Side-chain substitutions in a nanobody against a KOW domain-containing protein

The starting design is a nanobody (VHH) modelled against a KOW domain-containing protein from Jimgerdemannia flammicorona, where it sits on a surface made mostly of strands. All structures and binding effects described here are computed estimates that have not been tested by experiment.

Target sequence: MHGLKVRVIRHRRTVTPYKDGIHDKHKGQVLRVDNSRRTCCVQLLEGRLSVLKSISWDHLEPVQPRKYEKVKVIKGEFRGRLGELCWTNENDGLVRFMETSEYKFVNMVDLAKYLGNKM

Starting nanobody: QVQLQESGGGSVQPGGSLTLSCAASGYTAGIRIMGWFRQAPGKENEGVAAIFIEIGITTYADSVKGRFTISRDNAKDTVYLRMNSLKPEDTAIYYCASDNRYAGSDQDNTYWGQGTQVTVSS

Predicted complex (target, then binder):
Amino acid sequence: MHGLKVRVIRHRRTVTPYKDGIHDKHKGQVLRVDNSRRTCCVQLLEGRLSVLKSISWDHLEPVQPRKYEKVKVIKGEFRGRLGELCWTNENDGLVRFMETSEYKFVNMVDLAKYLGNKM
Amino acid sequence: QVQLQESGGGSVQPGGSLTLSCAASGYTAGIRIMGWFRQAPGKENEGVAAIFIEIGITTYADSVKGRFTISRDNAKDTVYLRMNSLKPEDTAIYYCASDNRYAGSDQDNTYWGQGTQVTVSS
Repeated sequence: MHGLKVRVIRHRRTVTPYKDGIHDKHKGQVLRVDNSRRTCCVQLLEGRLSVLKSISWDHLEPVQPRKYEKVKVIKGEFRGRLGELCWTNENDGLVRFMETSEYKFVNMVDLAKYLGNKM
Repeated sequence: QVQLQESGGGSVQPGGSLTLSCAASGYTAGIRIMGWFRQAPGKENEGVAAIFIEIGITTYADSVKGRFTISRDNAKDTVYLRMNSLKPEDTAIYYCASDNRYAGSDQDNTYWGQGTQVTVSS
């Protein structure tokens, strides 16, 4: 999850809002991930611009990338790889992987918008 | 502003071959990528093959690698999909598509053909 652009959502299972919904639908960048607690530190990029120091993964959803944006594969065979979205039909995306320069079709639901600067 | 016209679809037996064609017309100078997508009954639309017009790089879905070849006629704005060793799971409507760049636009710049049916059955 590190470096992903995410949106604050109601809890996936309980449908309860995060902090009474004051950040609902606002987007932010994941700065740090705590895998043991399944939480993230998120810098909001909209609204109050708060730093959410520990928000559950269940309150976050990835922002879908647009064409020409940096992406991270979040599911499947290529999970964890970084690339650029070269083309998309809303169901499949053509991704150029940064490390290998290979082009692959990847399901759009397996991609997230990446705002980090890791290579 | 770009029109895409597919041809070459039809019915074949398993193991057979077909070649699809896609002719582009209109403002073709802005085309960066051409390719093929397909949609089988009850399935999502999926990418099949693409060719980058300027640099000639090609790529394929894993399910068709080694069986399908995408190519381009350099003298015309036409791409081909040569399909060999066809299987029943290749049965789908095949759509030609193009990726076009327009300066200063936030609009989706993908154009689609009407689709052509490919049926592979005994």

Numbering runs sequentially along each chain, not by an antibody scheme. The nanobody uses both its CDR loops and its framework. Its Ile33, Phe37, Ala97, Asp99 and Thr110 gather around target Trp87, while its Phe52, Ile57 and Thr59 meet target Tyr103. Binder Arg32 and Asp99 reach target Tyr68 and Lys67, respectively, and framework residues Glu44, Asn45 and Gly47 hydrogen-bond to target Asn107, Asn89 and Asp92. Each variant is made from the current lead, initially this design, and compared with it.

1. D99G removes a CDR3 side chain that forms a salt bridge with target Lys67 and rests against Trp87. The variant is expected to be a much weaker binder, and no reliable complex emerges. Glycine offers no polar side chain to the lysine and may also loosen the loop.

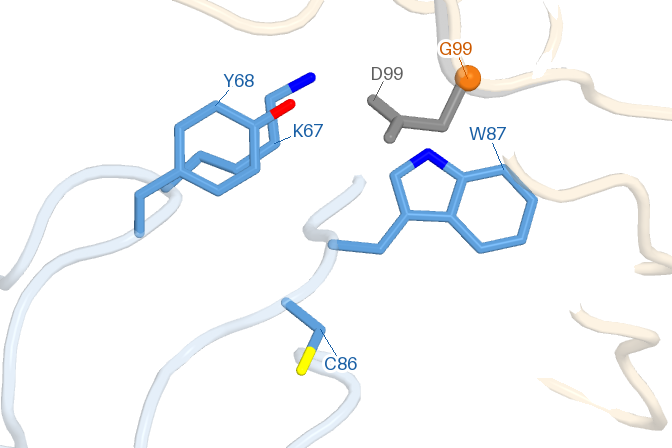
D99G laid onto the earlier design's pose near Lys67 and Trp87, with the old side chain gray, the new one orange and target residues blue. Here and below, any dashes link polar atoms that lie close in one sampled model; the text goes by what most predictions agree on, which may be fewer bonds.

2. D99V gives the same aspartate, the partner of target Lys67, a branched hydrocarbon replacement. A much weaker binder is expected, again with an uncertain binding mode. Since restoring bulk does not help, this position probably needs a group that can accept a hydrogen bond.

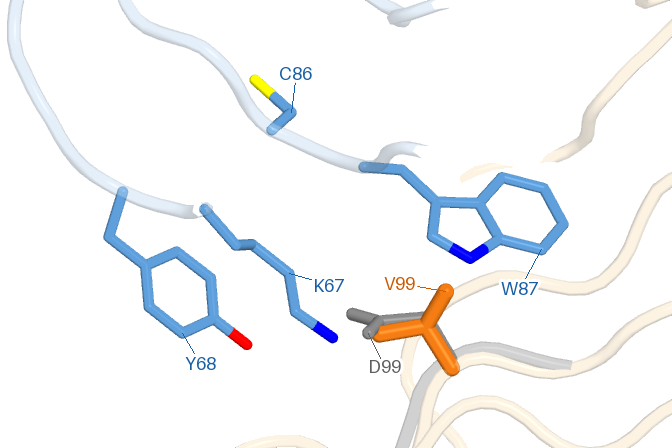
D99V laid onto the earlier design's pose, with target Lys67, Tyr68 and Trp87.

3. M34L/A50W changes a CDR1 methionine that grazes target Trp87 and a CDR2 alanine at the margins of target Trp87, Leu94 and Phe105. The pair is expected to make a far weaker binder, with no dependable placement. An indole may not fit where a methyl group sat, although the two effects cannot be separated.

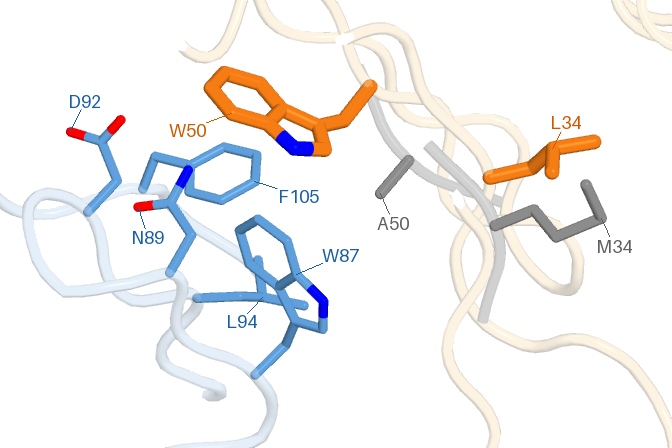
M34L/A50W with target Trp87, Leu94 and Phe105.

4. R101F/N109Y puts aromatic rings at two CDR3 positions that have no persistent contact with the target. This variant is expected to be a much weaker binder, and its position on the target is unresolved. Lost contacts cannot explain the result; a change in loop shape might.

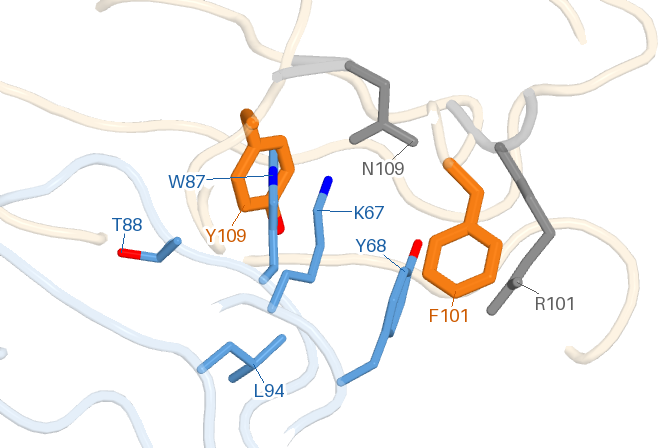
R101F/N109Y laid onto the earlier design's pose, with target Lys67, Tyr68 and Trp87.

5. R32L/I33Y alters adjacent CDR1 residues: the arginine lies against target Tyr68 and hydrogen-bonds to it, and the isoleucine touches target Trp87. The expectation is a far weaker binder, without a convincing docked structure. Loss of the hydrogen bond, crowding by the new tyrosine, or both could be responsible.

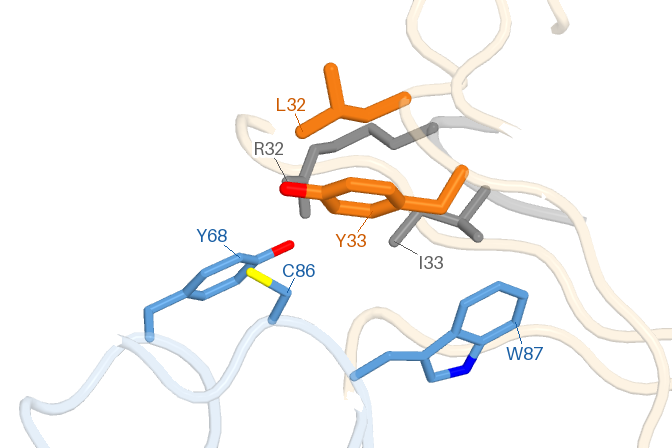
R32L/I33Y with target Tyr68, Cys86 and Trp87.

6. R32F changes only the arginine that bonds to target Tyr68. It is expected to be a weaker binder. The phenylalanine scarcely reaches Tyr68, and binder Thr110 no longer rests against target Trp87, although binder Asp108 gains a salt bridge to target Lys67. A rigid ring seems a poor replacement for arginine's flexible reach and polar tip.

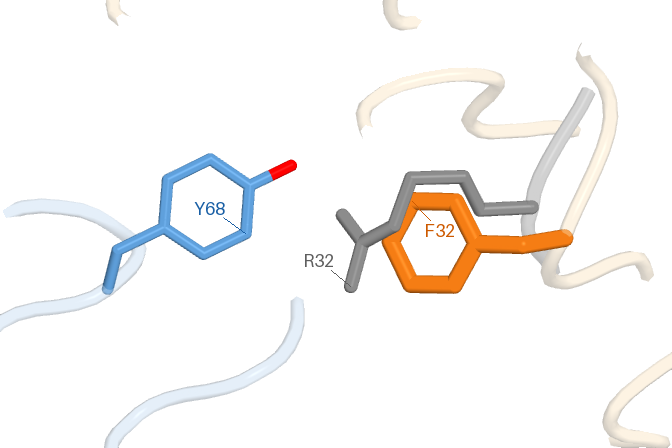
R32F beside target Tyr68.

7. T110G removes a CDR3 side chain that touches target Trp87 and hydrogen-bonds to it. The variant is expected to be about as strong a binder as the current lead, which is retained. Glycine makes no lasting target contact, so the threonine's interactions apparently contribute little overall.

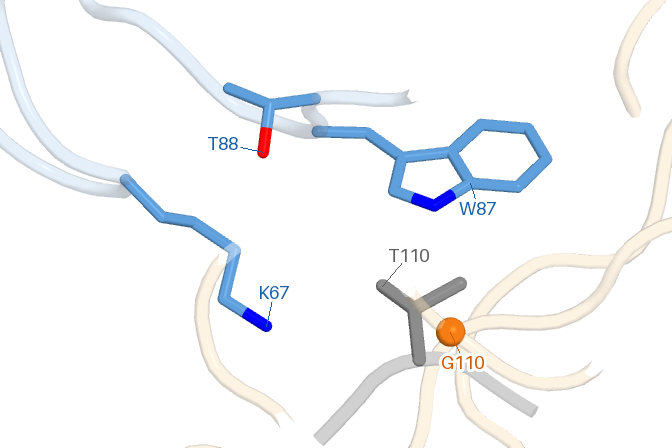
T110G with target Lys67, Trp87 and Thr88.

8. A97G takes away a CDR3 methyl group that presses against target Trp87. This is expected to be a stronger binder, and it becomes the current lead. Gly97 only brushes Trp87, but binder Trp112 now meets that ring. Binder Thr110 leaves Trp87 to hydrogen-bond with target Lys67, and binder Asp99 gains a hydrogen bond to target Tyr68. The extra room or backbone freedom probably lets the surrounding residues settle more favorably.

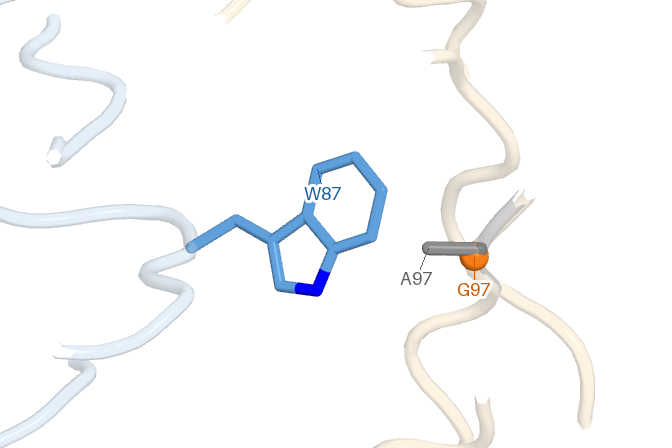
A97G beside target Trp87.

9. I33T/G97K changes the CDR1 isoleucine, now touching target Cys86 and Trp87, along with the new glycine at the edge of Trp87. A far weaker binder is expected, and no trustworthy complex is found. Threonine offers less hydrophobic surface, while lysine puts length and charge where even alanine seemed too large. Either could do the damage.

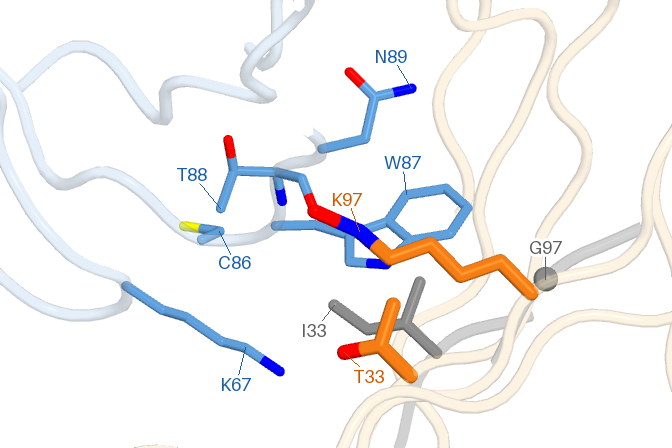
I33T/G97K with target Lys67, Cys86 and Trp87.

10. R32Y/G35Y replaces the arginine lying against target Tyr68 and a CDR1 glycine in faint contact with target Trp87. The variant is expected to be a much weaker binder, with no settled orientation. A ring at position 32 was already unfavorable in variant 6, and Tyr35 may add crowding near Trp87, but their shares are unknown.

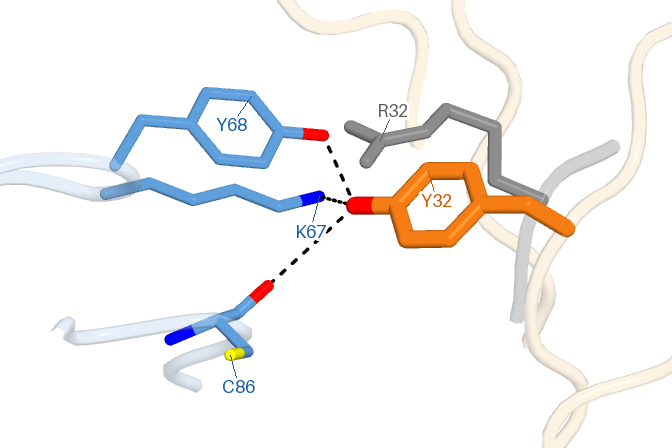
R32Y with target Lys67, Tyr68 and Cys86.

11. F52I/T110D changes a CDR2 ring touching target Leu94 and Tyr103, and the threonine hydrogen-bonded to target Lys67. The result is expected to be a stronger binder and becomes the current lead, with A97G retained. Asp110 forms a salt bridge with Lys67. Ile52 keeps Tyr103, while binder Ile33 picks up Leu94 and binder Asp99 moves against target Tyr68. Binder Arg32, Thr59 and Asp62 lose their close contacts with target Tyr68, Leu94 and Lys104, respectively. Better charge pairing and a rearranged hydrophobic patch are both plausible causes, and neither substitution can claim the gain alone.

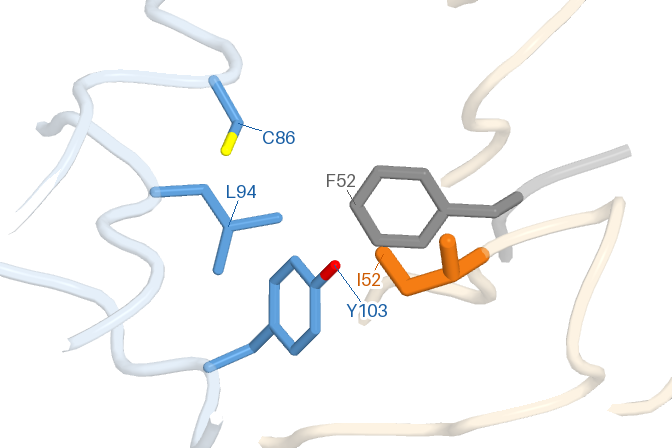
F52I with target Cys86, Leu94 and Tyr103.

12. T59R lengthens a CDR2 residue that lies against target Tyr103 and hydrogen-bonds to its backbone. It is expected to be a far weaker binder. Yet arginine keeps both interactions, and binder Phe37 and Asn45 gain contacts with target Thr88 and Asn89. The contacts do not explain the decline, though a positive charge near target Lys104 could be unfavorable.

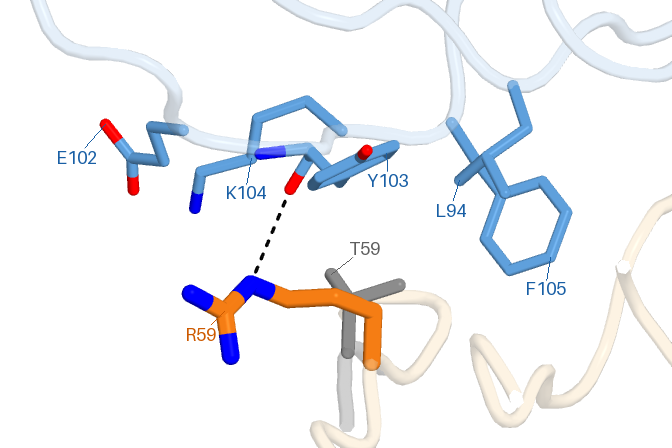
T59R with target Leu94, Tyr103 and Lys104.

13. D99S shortens the aspartate that now touches target Lys67, Tyr68 and Trp87, with a salt bridge to the lysine and a hydrogen bond to the tyrosine. An equally strong binder, or nearly so, is expected, and the lead keeps Asp99. Serine stays against Trp87 and hydrogen-bonds to Lys67 and the backbone of target Cys86; the backbone of binder Asn100 also bonds to Lys67. Beside variants 1 and 2, this suggests that polarity matters more than charge here, although Asp110, absent then, may now be compensating.

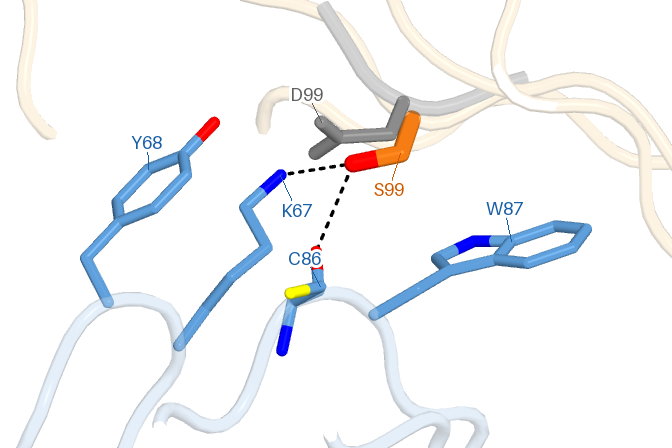
D99S with target Lys67, Tyr68, Cys86 and Trp87.

14. R101M replaces a CDR3 arginine that has come to rest against target Tyr68. The variant is expected to be a comparable binder and is not carried forward. Methionine only skims Tyr68, and binder Asp99 sits less closely against it. Meanwhile binder Asn45, Ser105 and Gln107 gain contacts with target Asn89, Arg66 and Thr88, respectively, so small gains and losses may cancel.

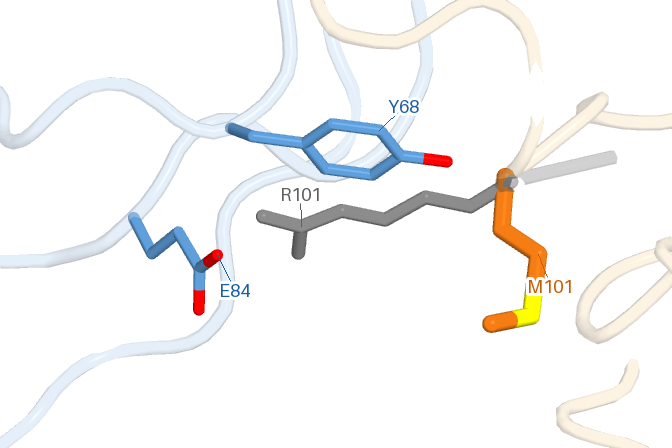
R101M with target Tyr68 and Glu84.

15. R32Y/I52Y changes the arginine, now only grazing target Tyr68, and the isoleucine against target Tyr103. Together they are expected to give a much weaker binder. Tyr32 finds no stable partner. Tyr52 touches target Leu94 and Tyr103, and binder Thr59 regains Leu94 while binder Ile33 loses it. Earlier leads accommodated phenylalanine at position 52, so a ring there is unlikely to be the whole explanation; the added hydroxyl or the loss of Arg32 may matter.

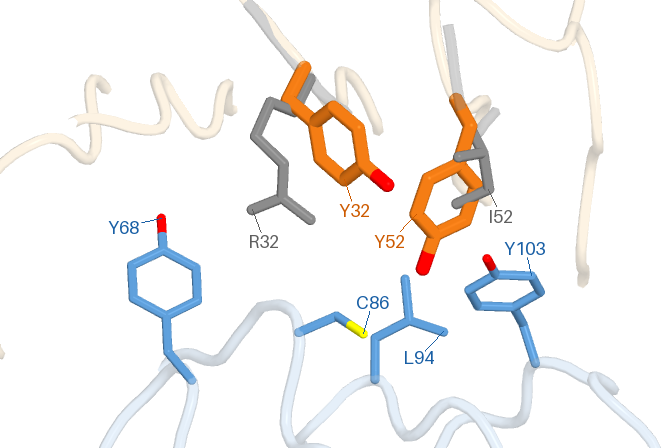
R32Y/I52Y with target Tyr68, Leu94 and Tyr103.

16. I52M exchanges the branched side chain against target Tyr103 for an unbranched one. It is expected to be a binder of similar strength, and Ile52 stays. Methionine preserves the Tyr103 contact, suggesting that a medium-sized hydrophobic group suffices, whatever its exact shape.

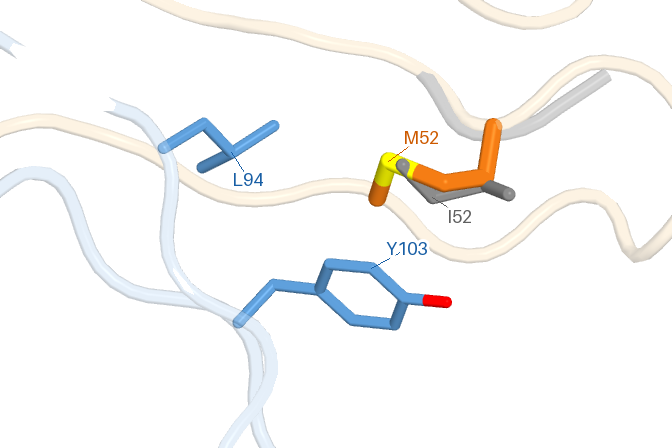
I52M with target Leu94 and Tyr103.

17. A50Y enlarges the CDR2 alanine that now sits against target Trp87. A far weaker binder is expected, with no credible bound arrangement. This single substitution supports the suspicion raised by variant 3 that the space is too tight for an aromatic side chain.

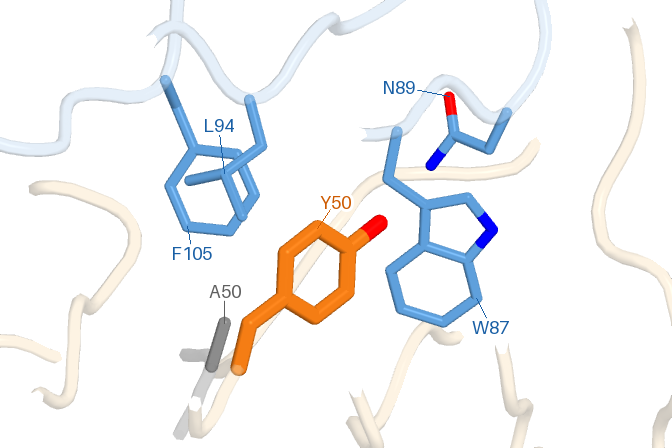
A50Y with target Trp87, Leu94 and Phe105.

18. I33F puts a ring in place of the CDR1 isoleucine touching target Cys86, Trp87 and Leu94. The variant is expected to be a weaker binder. Phenylalanine keeps those partners and reaches target Tyr103, but binder Ile57 loses Tyr103 and binder Asp99 no longer lies against target Tyr68. The larger side chain seems to gain contact at its neighbors' expense.

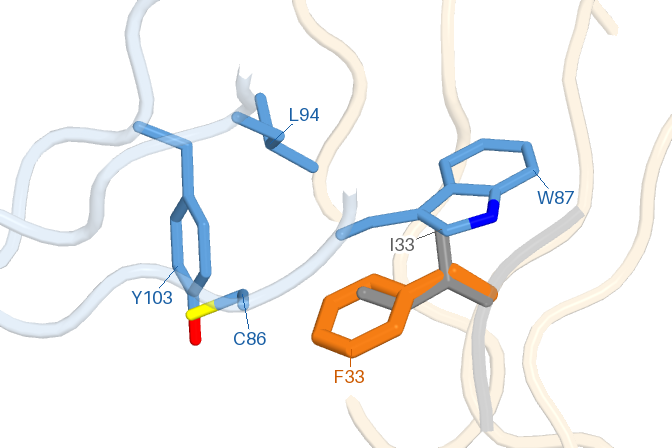
I33F with target Cys86, Trp87, Leu94 and Tyr103.

The best design overall is variant 11, carrying F52I/A97G/T110D. It is expected to be a much stronger binder than the starting design, and its interface is predicted with confidence.

Final nanobody: QVQLQESGGGSVQPGGSLTLSCAASGYTAGIRIMGWFRQAPGKENEGVAAIIIEIGITTYADSVKGRFTISRDNAKDTVYLRMNSLKPEDTAIYYCGSDNRYAGSDQDNDYWGQGTQVTVSS

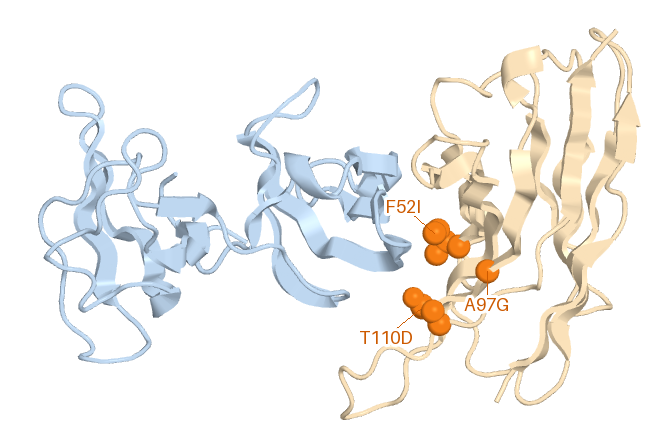
The whole final complex, with the target pale blue, the binder pale orange and the side chains that differ from the start as orange spheres.

The predictions favor a close, uncrowded fit around target Trp87. Binder Ile33, Phe37, Ala50 and Trp112 supply the hydrophobic surface, with isoleucine preferred to phenylalanine at position 33, a small side chain at 50 and glycine at 97. At target Tyr103, they favor isoleucine or methionine at binder position 52, alongside Ile57 and a compact, hydrogen-bonding Thr59. The backbone of binder Gly47 continues to anchor the framework to target Asp92.

Around target Lys67, the predictions favor acidic or hydrogen-bonding partners. Binder Asp99, Asp108 and Asp110 form salt bridges there, and serine can stand in at position 99 in the final background. Near target Tyr68, arginine is preferred to phenylalanine at binder position 32, while position 101 accepts arginine or methionine. The substitutions to avoid are glycine or valine at 99, arginine at 59 and added aromatic bulk at 32, 33 or 50. Every variant that introduces an aromatic side chain is predicted to bind more weakly, even when the ring reaches more of the target.